Interviewer: An arginine projects from a helix of Toxin RelG, our target, and meets both CDR1 and CDR2 of a nanobody binder.

The target sequence is: MSGYELRITSSAAKSLMKLPRVEQKRIRTAVDALPADPRPHGVTKLSGTTDSYRIRVGNYRIVYTIDDGELIIVVVRIGHRKEVYNR

The starting nanobody is: EVQLLESGGGEVQPGGSLRLSCAASGFTFDTLIDSWYRQAPGKQREWVSHIDRYGDTDYAESVKGRFTISRDNAKNTLYLQMSSLRAEDTAVYYCARYQLRGSIYEAVWGQGTLVTVKP

Computed backbone of the complex, before any changes:
Amino acid sequence: MSGYELRITSSAAKSLMKLPRVEQKRIRTAVDALPADPRPHGVTKLSGTTDSYRIRVGNYRIVYTIDDGELIIVVVRIGHRKEVYNR
Amino acid sequence: EVQLLESGGGEVQPGGSLRLSCAASGFTFDTLIDSWYRQAPGKQREWVSHIDRYGDTDYAESVKGRFTISRDNAKNTLYLQMSSLRAEDTAVYYCARYQLRGSIYEAVWGQGTLVTVKP
């Protein structure tokens, strides 16, 4: 049995690599857990788009999409909560 | 094209140790992260450990203190040293390397190596 395949956009990866290493580690750990638990406790489904979700990791927010048909998760944005939410 | 081949699995008694290897072949380039995952019979694949491009590591809570990930860039090989093995560690172990393809990082997976911890 296969779980979800995890993919990360180059823009989200670039955002991740700009963060302090401690935050990179925390975020990578949370992202790596998504294939086994795509909608973890505390997840928010985002309005205005189909199958988009957001989780919290410290002061950061991770936006990703889930395709349950193809079993694919794509991390599309990683940003500080003030940058993601203040709009 | 990159291919990943795991080795080092086998049968071991509880409390025993194994070292898994993941050799990369073909053309390779800098990756975002190298990871180990495992899948027990009837369960979803779960993340075990990763090592990032800077050498920083992390582990699933269930293996922390017992497993050690490392990488030898000269040999293009990823390792997982497993100690104090338990029955719940029985699984097929997979390595994964995230590589950029177009605008998306995607995992390249090995075929897996079986680890069986005897009761």

Numbered sequentially along each chain, rather than by an antibody scheme, that arginine is target R28. What surrounds it?

Designer: Its helix also presents R21, K25, T29 and D32, and a target strand running from E5 to T9 lies alongside the binder's CDR3. All structures and outcomes here are computed, and none of these nanobodies has been made or measured.

Interviewer: What does I104Y in CDR3 do in the first round?

Designer: It is predicted to bind more weakly. Binder I104 rests against target R7, whereas the tyrosine variant cannot be placed reliably. The ring may be too bulky beside this strand.

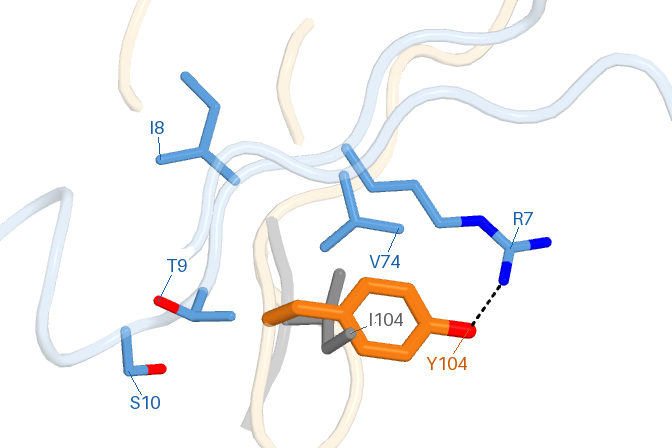
I104Y is shown near target R7, I8, T9 and S10, with the old side chain gray, the new one orange and target residues blue. The close-ups each come from a single predicted structure, whose polar contacts are dashed; the text goes by what most predictions agree on, which may be fewer bonds.

Interviewer: And E106D, further along that loop?

Designer: That is expected to reduce affinity. The glutamate lies against target R7 and forms a salt bridge with it, but aspartate yields no dependable complex. The charge is unchanged, so shorter reach is a plausible cause.

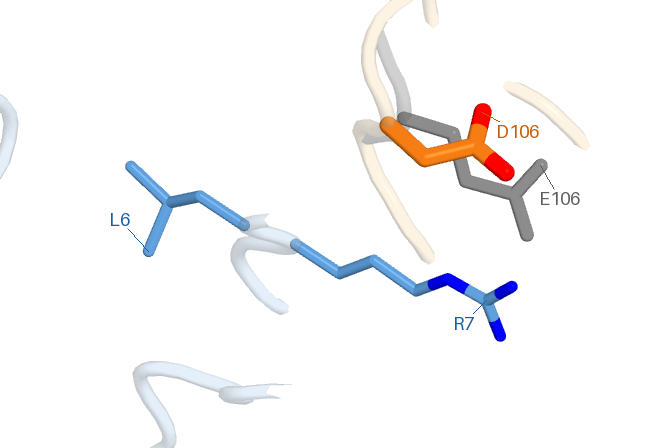
E106D is shown with target L6 and R7.

Interviewer: How about Y54H in CDR2?

Designer: Predicted binding is about the same. Histidine keeps tyrosine's contact with target R21 and adds a hydrogen bond involving the backbone. Either flat ring seems able to lie against the arginine. The parent sequence, meaning the best so far, stays as it is.

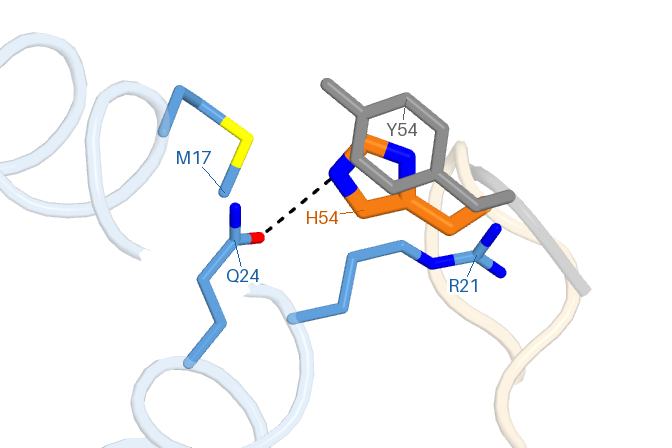
Y54H appears beside target M17, R21 and Q24.

Interviewer: What happens with L100Y in CDR3?

Designer: The variant is predicted to bind worse. Leucine only grazes target S10, and with tyrosine the binding arrangement becomes uncertain. So slight a contact doesn't explain the loss.

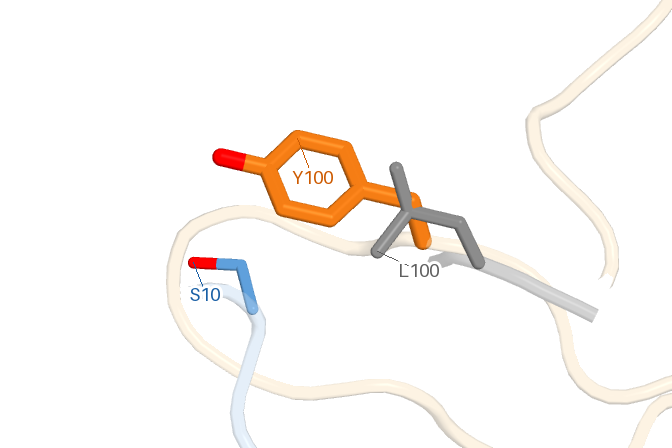
L100Y is drawn with target S10.

Interviewer: Back in CDR2, what about Y54L?

Designer: Weaker binding is predicted, with no trustworthy placement on the target. Leucine is hydrophobic but lacks the flat face of tyrosine or histidine, which suggests that target R21 prefers a ring.

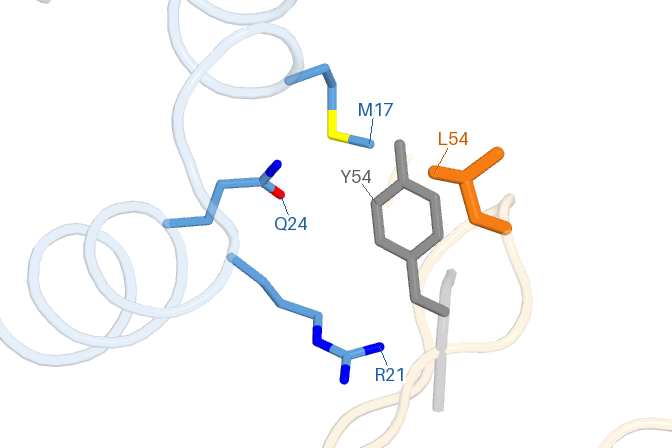
Y54L appears beside target M17, R21 and Q24.

Interviewer: How does the CDR3 pair S103F+I104E fare?

Designer: It is expected to reduce affinity. In the parent sequence, S103 hydrogen-bonds through the backbone with target S10, and I104 contacts target R7. The double mutant has no reliable modelled position, and the effects of its added bulk and added charge cannot be separated.

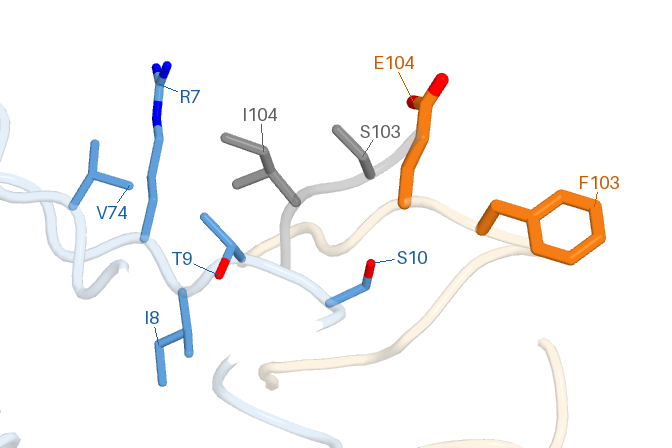
S103F+I104E is laid onto the earlier design's pose, near target R7, I8, T9 and S10.

Interviewer: What does D52E do in CDR2?

Designer: It is predicted to bind more weakly. Binder D52 sits against target R28 in a salt bridge, while the glutamate variant gives no convincing complex. The extra methylene may push the carboxylate out of position.

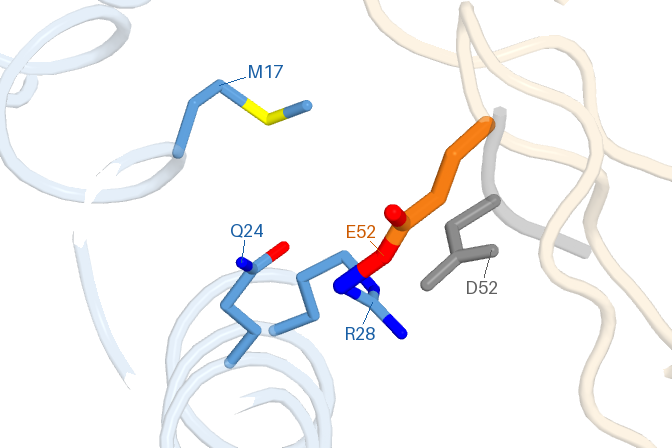
D52E is shown with target M17, Q24 and R28.

Interviewer: And I104L?

Designer: Expected affinity hardly moves, so isoleucine stays. Leucine leans on target T9 instead of R7. Binder W47 and S103 lose hydrogen bonds to target D32 and S10, and binder Y105 loses its packing against target I8. Even so, a similarly sized aliphatic residue seems acceptable here.

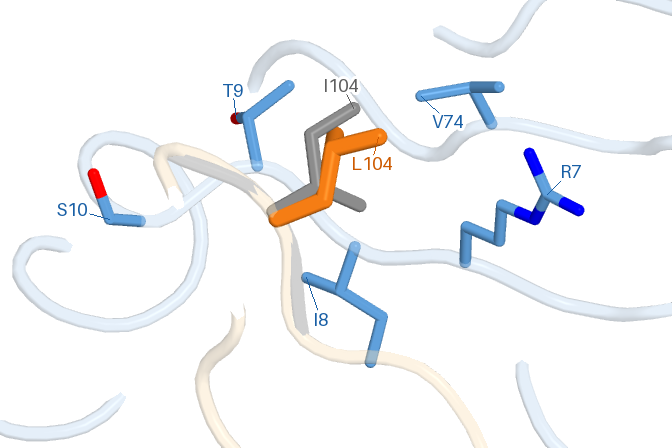
I104L appears near target R7, I8, T9 and S10.

Interviewer: What comes of L100T?

Designer: It is predicted to bind worse, and its placement is unresolved. Both a larger and a smaller residue now fare poorly where leucine merely brushes target S10. Leucine might support the loop's shape, but the contacts don't establish that.

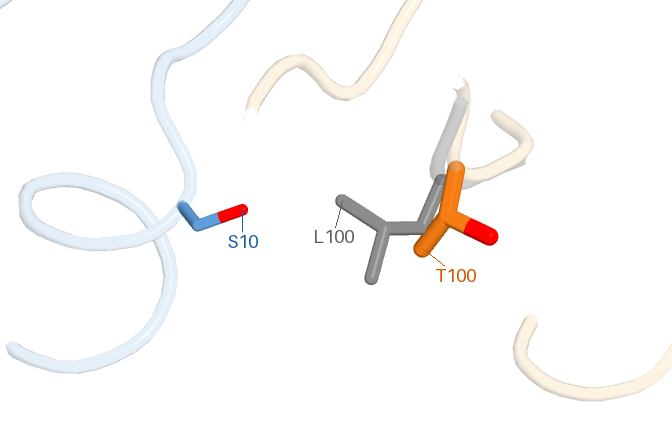
L100T is drawn with target S10.

Interviewer: What about D34E+D58G, spanning CDR1 and CDR2?

Designer: This pair is predicted to bind more tightly, and both mutations enter the parent sequence. Binder position 34 has no persistent target contact with either residue. Glycine at 58 gives up the aspartate's contact with target K25 and its hydrogen bond to target T29. Those changes don't account for the gain, and neither mutation can be credited alone.

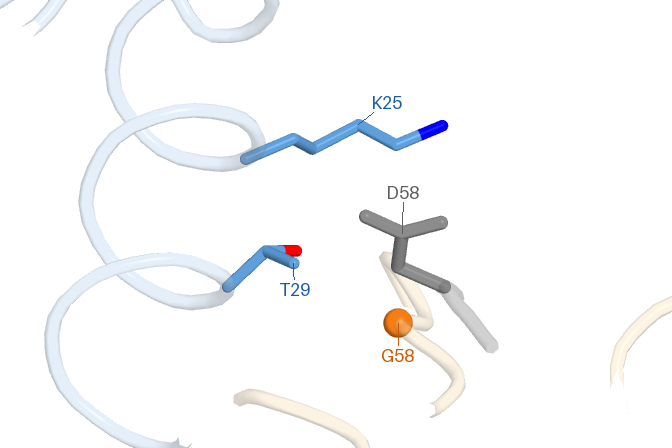
D58G is shown with target K25 and T29.

Interviewer: On that background, how does Y54D do?

Designer: It is expected to reduce affinity. Aspartate replaces the ring's packing with a salt bridge to target R21, and binder Y98 gains a hydrogen bond to the backbone of target L6. A ring against this arginine is apparently worth more than an opposite charge.

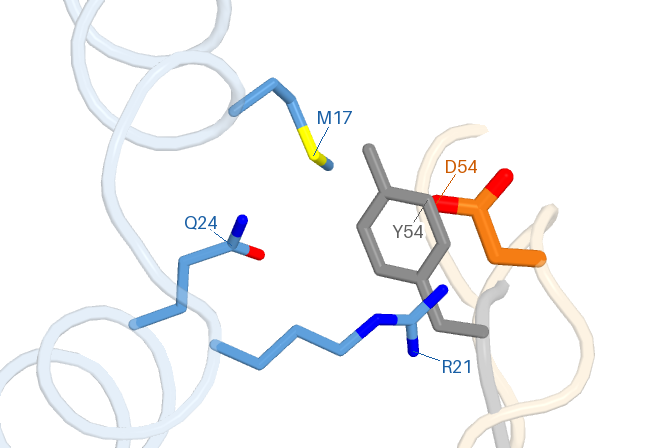
Y54D appears beside target M17, R21 and Q24.

Interviewer: And the charge reversal E106R?

Designer: That is expected to enhance affinity, and it is carried forward. The new arginine still lies against target R7, but neighbouring positive charges replace the salt bridge. Taken with E106D, this suggests that length matters more than charge here, though the contacts alone don't explain the improvement.

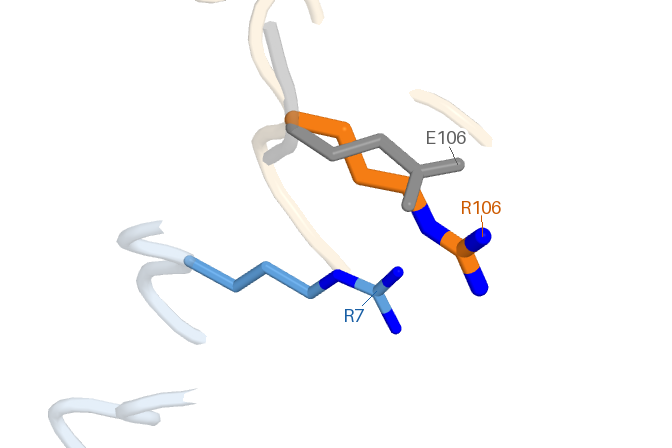
E106R is drawn with target R7.

Interviewer: What does I33W do in CDR1?

Designer: It is predicted to bind far more tightly and joins the parent sequence. Isoleucine contacts only target R28. Tryptophan also reaches target I8, V31 and D32, and hydrogen-bonds to D32. Nearby, binder L32 gains packing against target I8 and M17, and binder S35 gains a hydrogen bond to target D32. The indole probably fills the space between strand and helix, offering both a broad nonpolar surface and an NH donor.

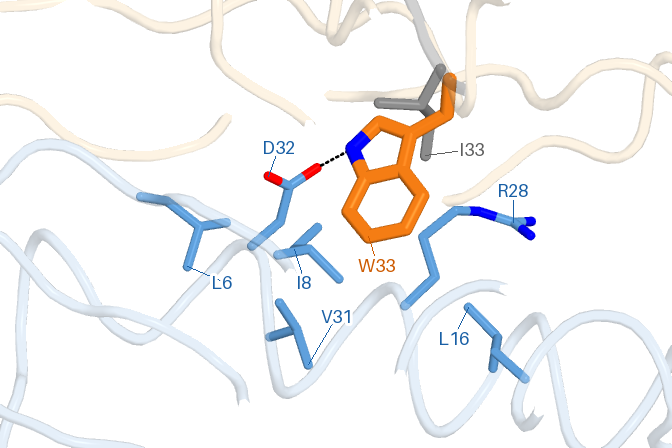
I33W is shown among target I8, L16, R28, V31 and D32.

Interviewer: How does Y105R+R106N in CDR3 compare?

Designer: Predicted affinity is roughly level, so the pair is not kept. Binder Y105 pairs its backbone with target I8 and nestles against I8, S10 and A13, whereas arginine there just sits near the like-charged target R7. Binder N106 leaves R7 to contact target I8, hydrogen-bonding to its backbone and to S10. Other contacts shift too, with binder W33 trading packing on target D32 for L16. The asparagine may take over part of the tyrosine's role.

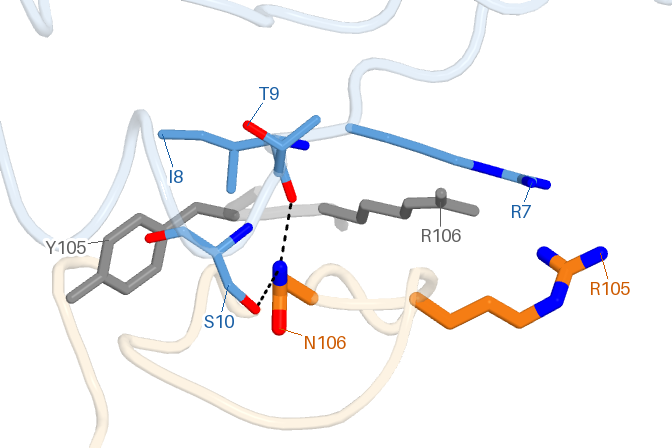
Y105R+R106N is shown near target R7, I8, T9 and S10, with the old binder laid onto the new pose.

Interviewer: What about W33E?

Designer: Far weaker binding is predicted. Glutamate forms a salt bridge with target R28 but puts its negative charge near target D32. The indole's packing disappears, along with the contacts that binder L32 and S35 gain alongside it. This spot seems to need filling more than it needs a charge partner.

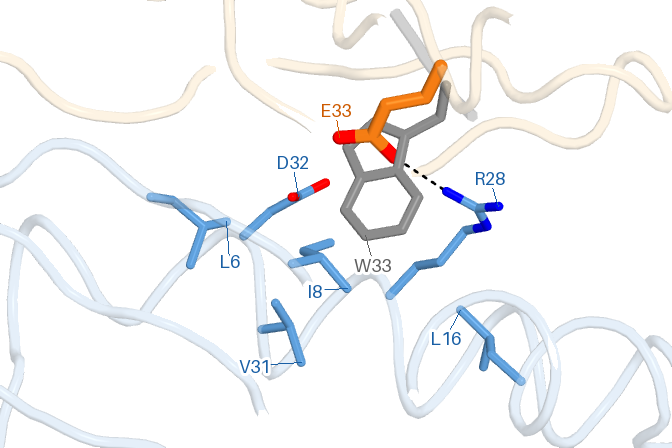
W33E is shown among target I8, L16, R28, V31 and D32.

Interviewer: And S103K?

Designer: It leaves predicted binding essentially unchanged, and serine stays. Lysine retains the backbone hydrogen bonding with target S10, which probably explains why such a different side chain is tolerated.

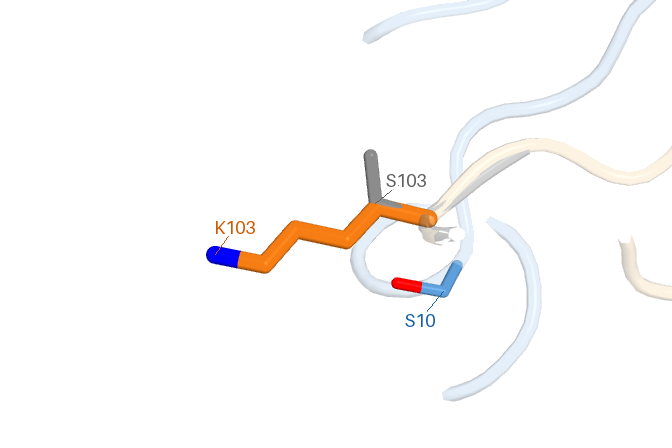
S103K is drawn with target S10.

Interviewer: What happens with D56N+S103D, in CDR2 and CDR3?

Designer: The pair is expected to reduce affinity sharply. Binder D56 has a salt bridge to target R21 and a backbone hydrogen bond with target R28, while neutral asparagine scarcely reaches either. Binder D103 keeps the backbone pairing with target S10 but loses the other hydrogen bonding there. Binder L32 and W33 also lose contact with target I8, and W33 no longer hydrogen-bonds to target D32. The missing salt bridge is a plausible contributor, but this round doesn't isolate it.

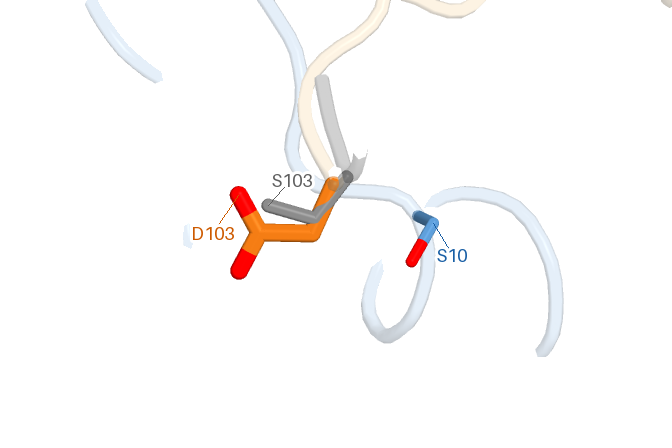
S103D is drawn with target S10.

Interviewer: How does T57P fare in CDR2?

Designer: It is predicted to bind about equally well and is not adopted. Threonine only skims target K25 and R28, and the proline variant makes a backbone hydrogen bond to K25. The side chain here appears to contribute little.

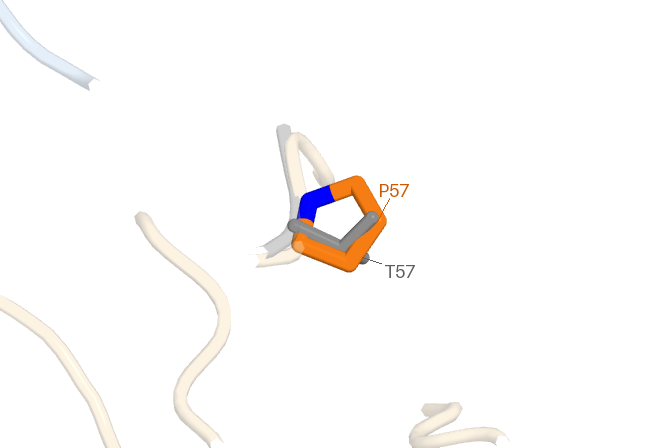
T57P is shown with no target residue close enough to be drawn.

Interviewer: And Y105R by itself?

Designer: It is predicted to bind worse. The tyrosine's contacts with target I8, S10 and A13 give way to a positive charge near target R7, and binder S103 loses its backbone pairing with S10. New contacts elsewhere, including binder W33 with target L16, apparently don't make up for this. The comparison suggests that R106N compensates in the earlier pair.

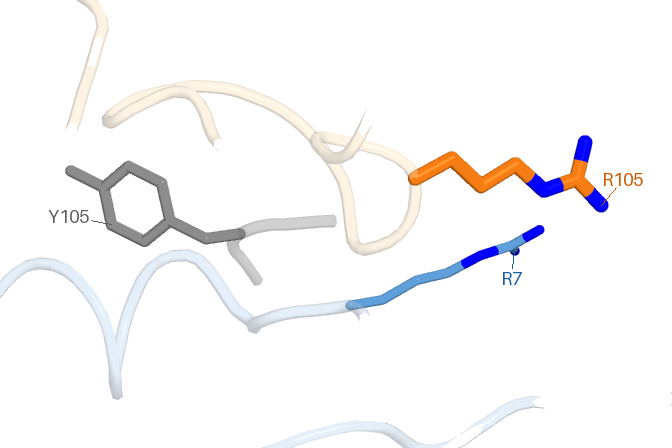
Y105R is shown near target R7, with the old binder laid onto the new pose.

Interviewer: Which design comes out best overall?

Designer: The one carrying I33W+D34E+D58G+E106R. It is predicted to bind far better than the start, and its interface is modelled with confidence.

Its sequence is: EVQLLESGGGEVQPGGSLRLSCAASGFTFDTLWESWYRQAPGKQREWVSHIDRYGDTGYAESVKGRFTISRDNAKNTLYLQMSSLRAEDTAVYYCARYQLRGSIYRAVWGQGTLVTVKP

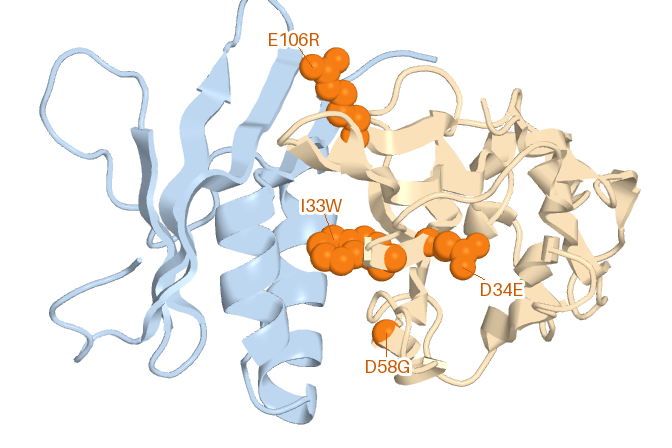
The whole final complex is shown with the target pale blue, the binder pale orange and the side chains that differ from the start as orange spheres.

Interviewer: So what does this target want from a binder?

Designer: Above all, the predictions favor tryptophan at binder position 33, bridging target I8 and the helix around R28 and D32. Binder S35, Y37, W47 and H50 add hydrogen bonds to target D32. In CDR2, they favor a short aspartate at 52 for target R28, a flat ring at 54 for target R21 and, less certainly, aspartate at 56. Binder E34 and G58 are supported only as a pair.

In CDR3, the predictions favor backbone pairing with target I8 and S10, with the binder supplying leucine at 100, isoleucine or leucine at 104, tyrosine at 105 and a long side chain, preferably arginine, at 106. Proline at 57 and lysine at 103 are tolerated. They disfavor lengthening the acid at 52, shortening it at 106, putting tyrosine at 104 or replacing Y105 with arginine alone. They also argue against acids at 33 or 54, where a salt bridge to a target arginine comes at the cost of a ring's packing.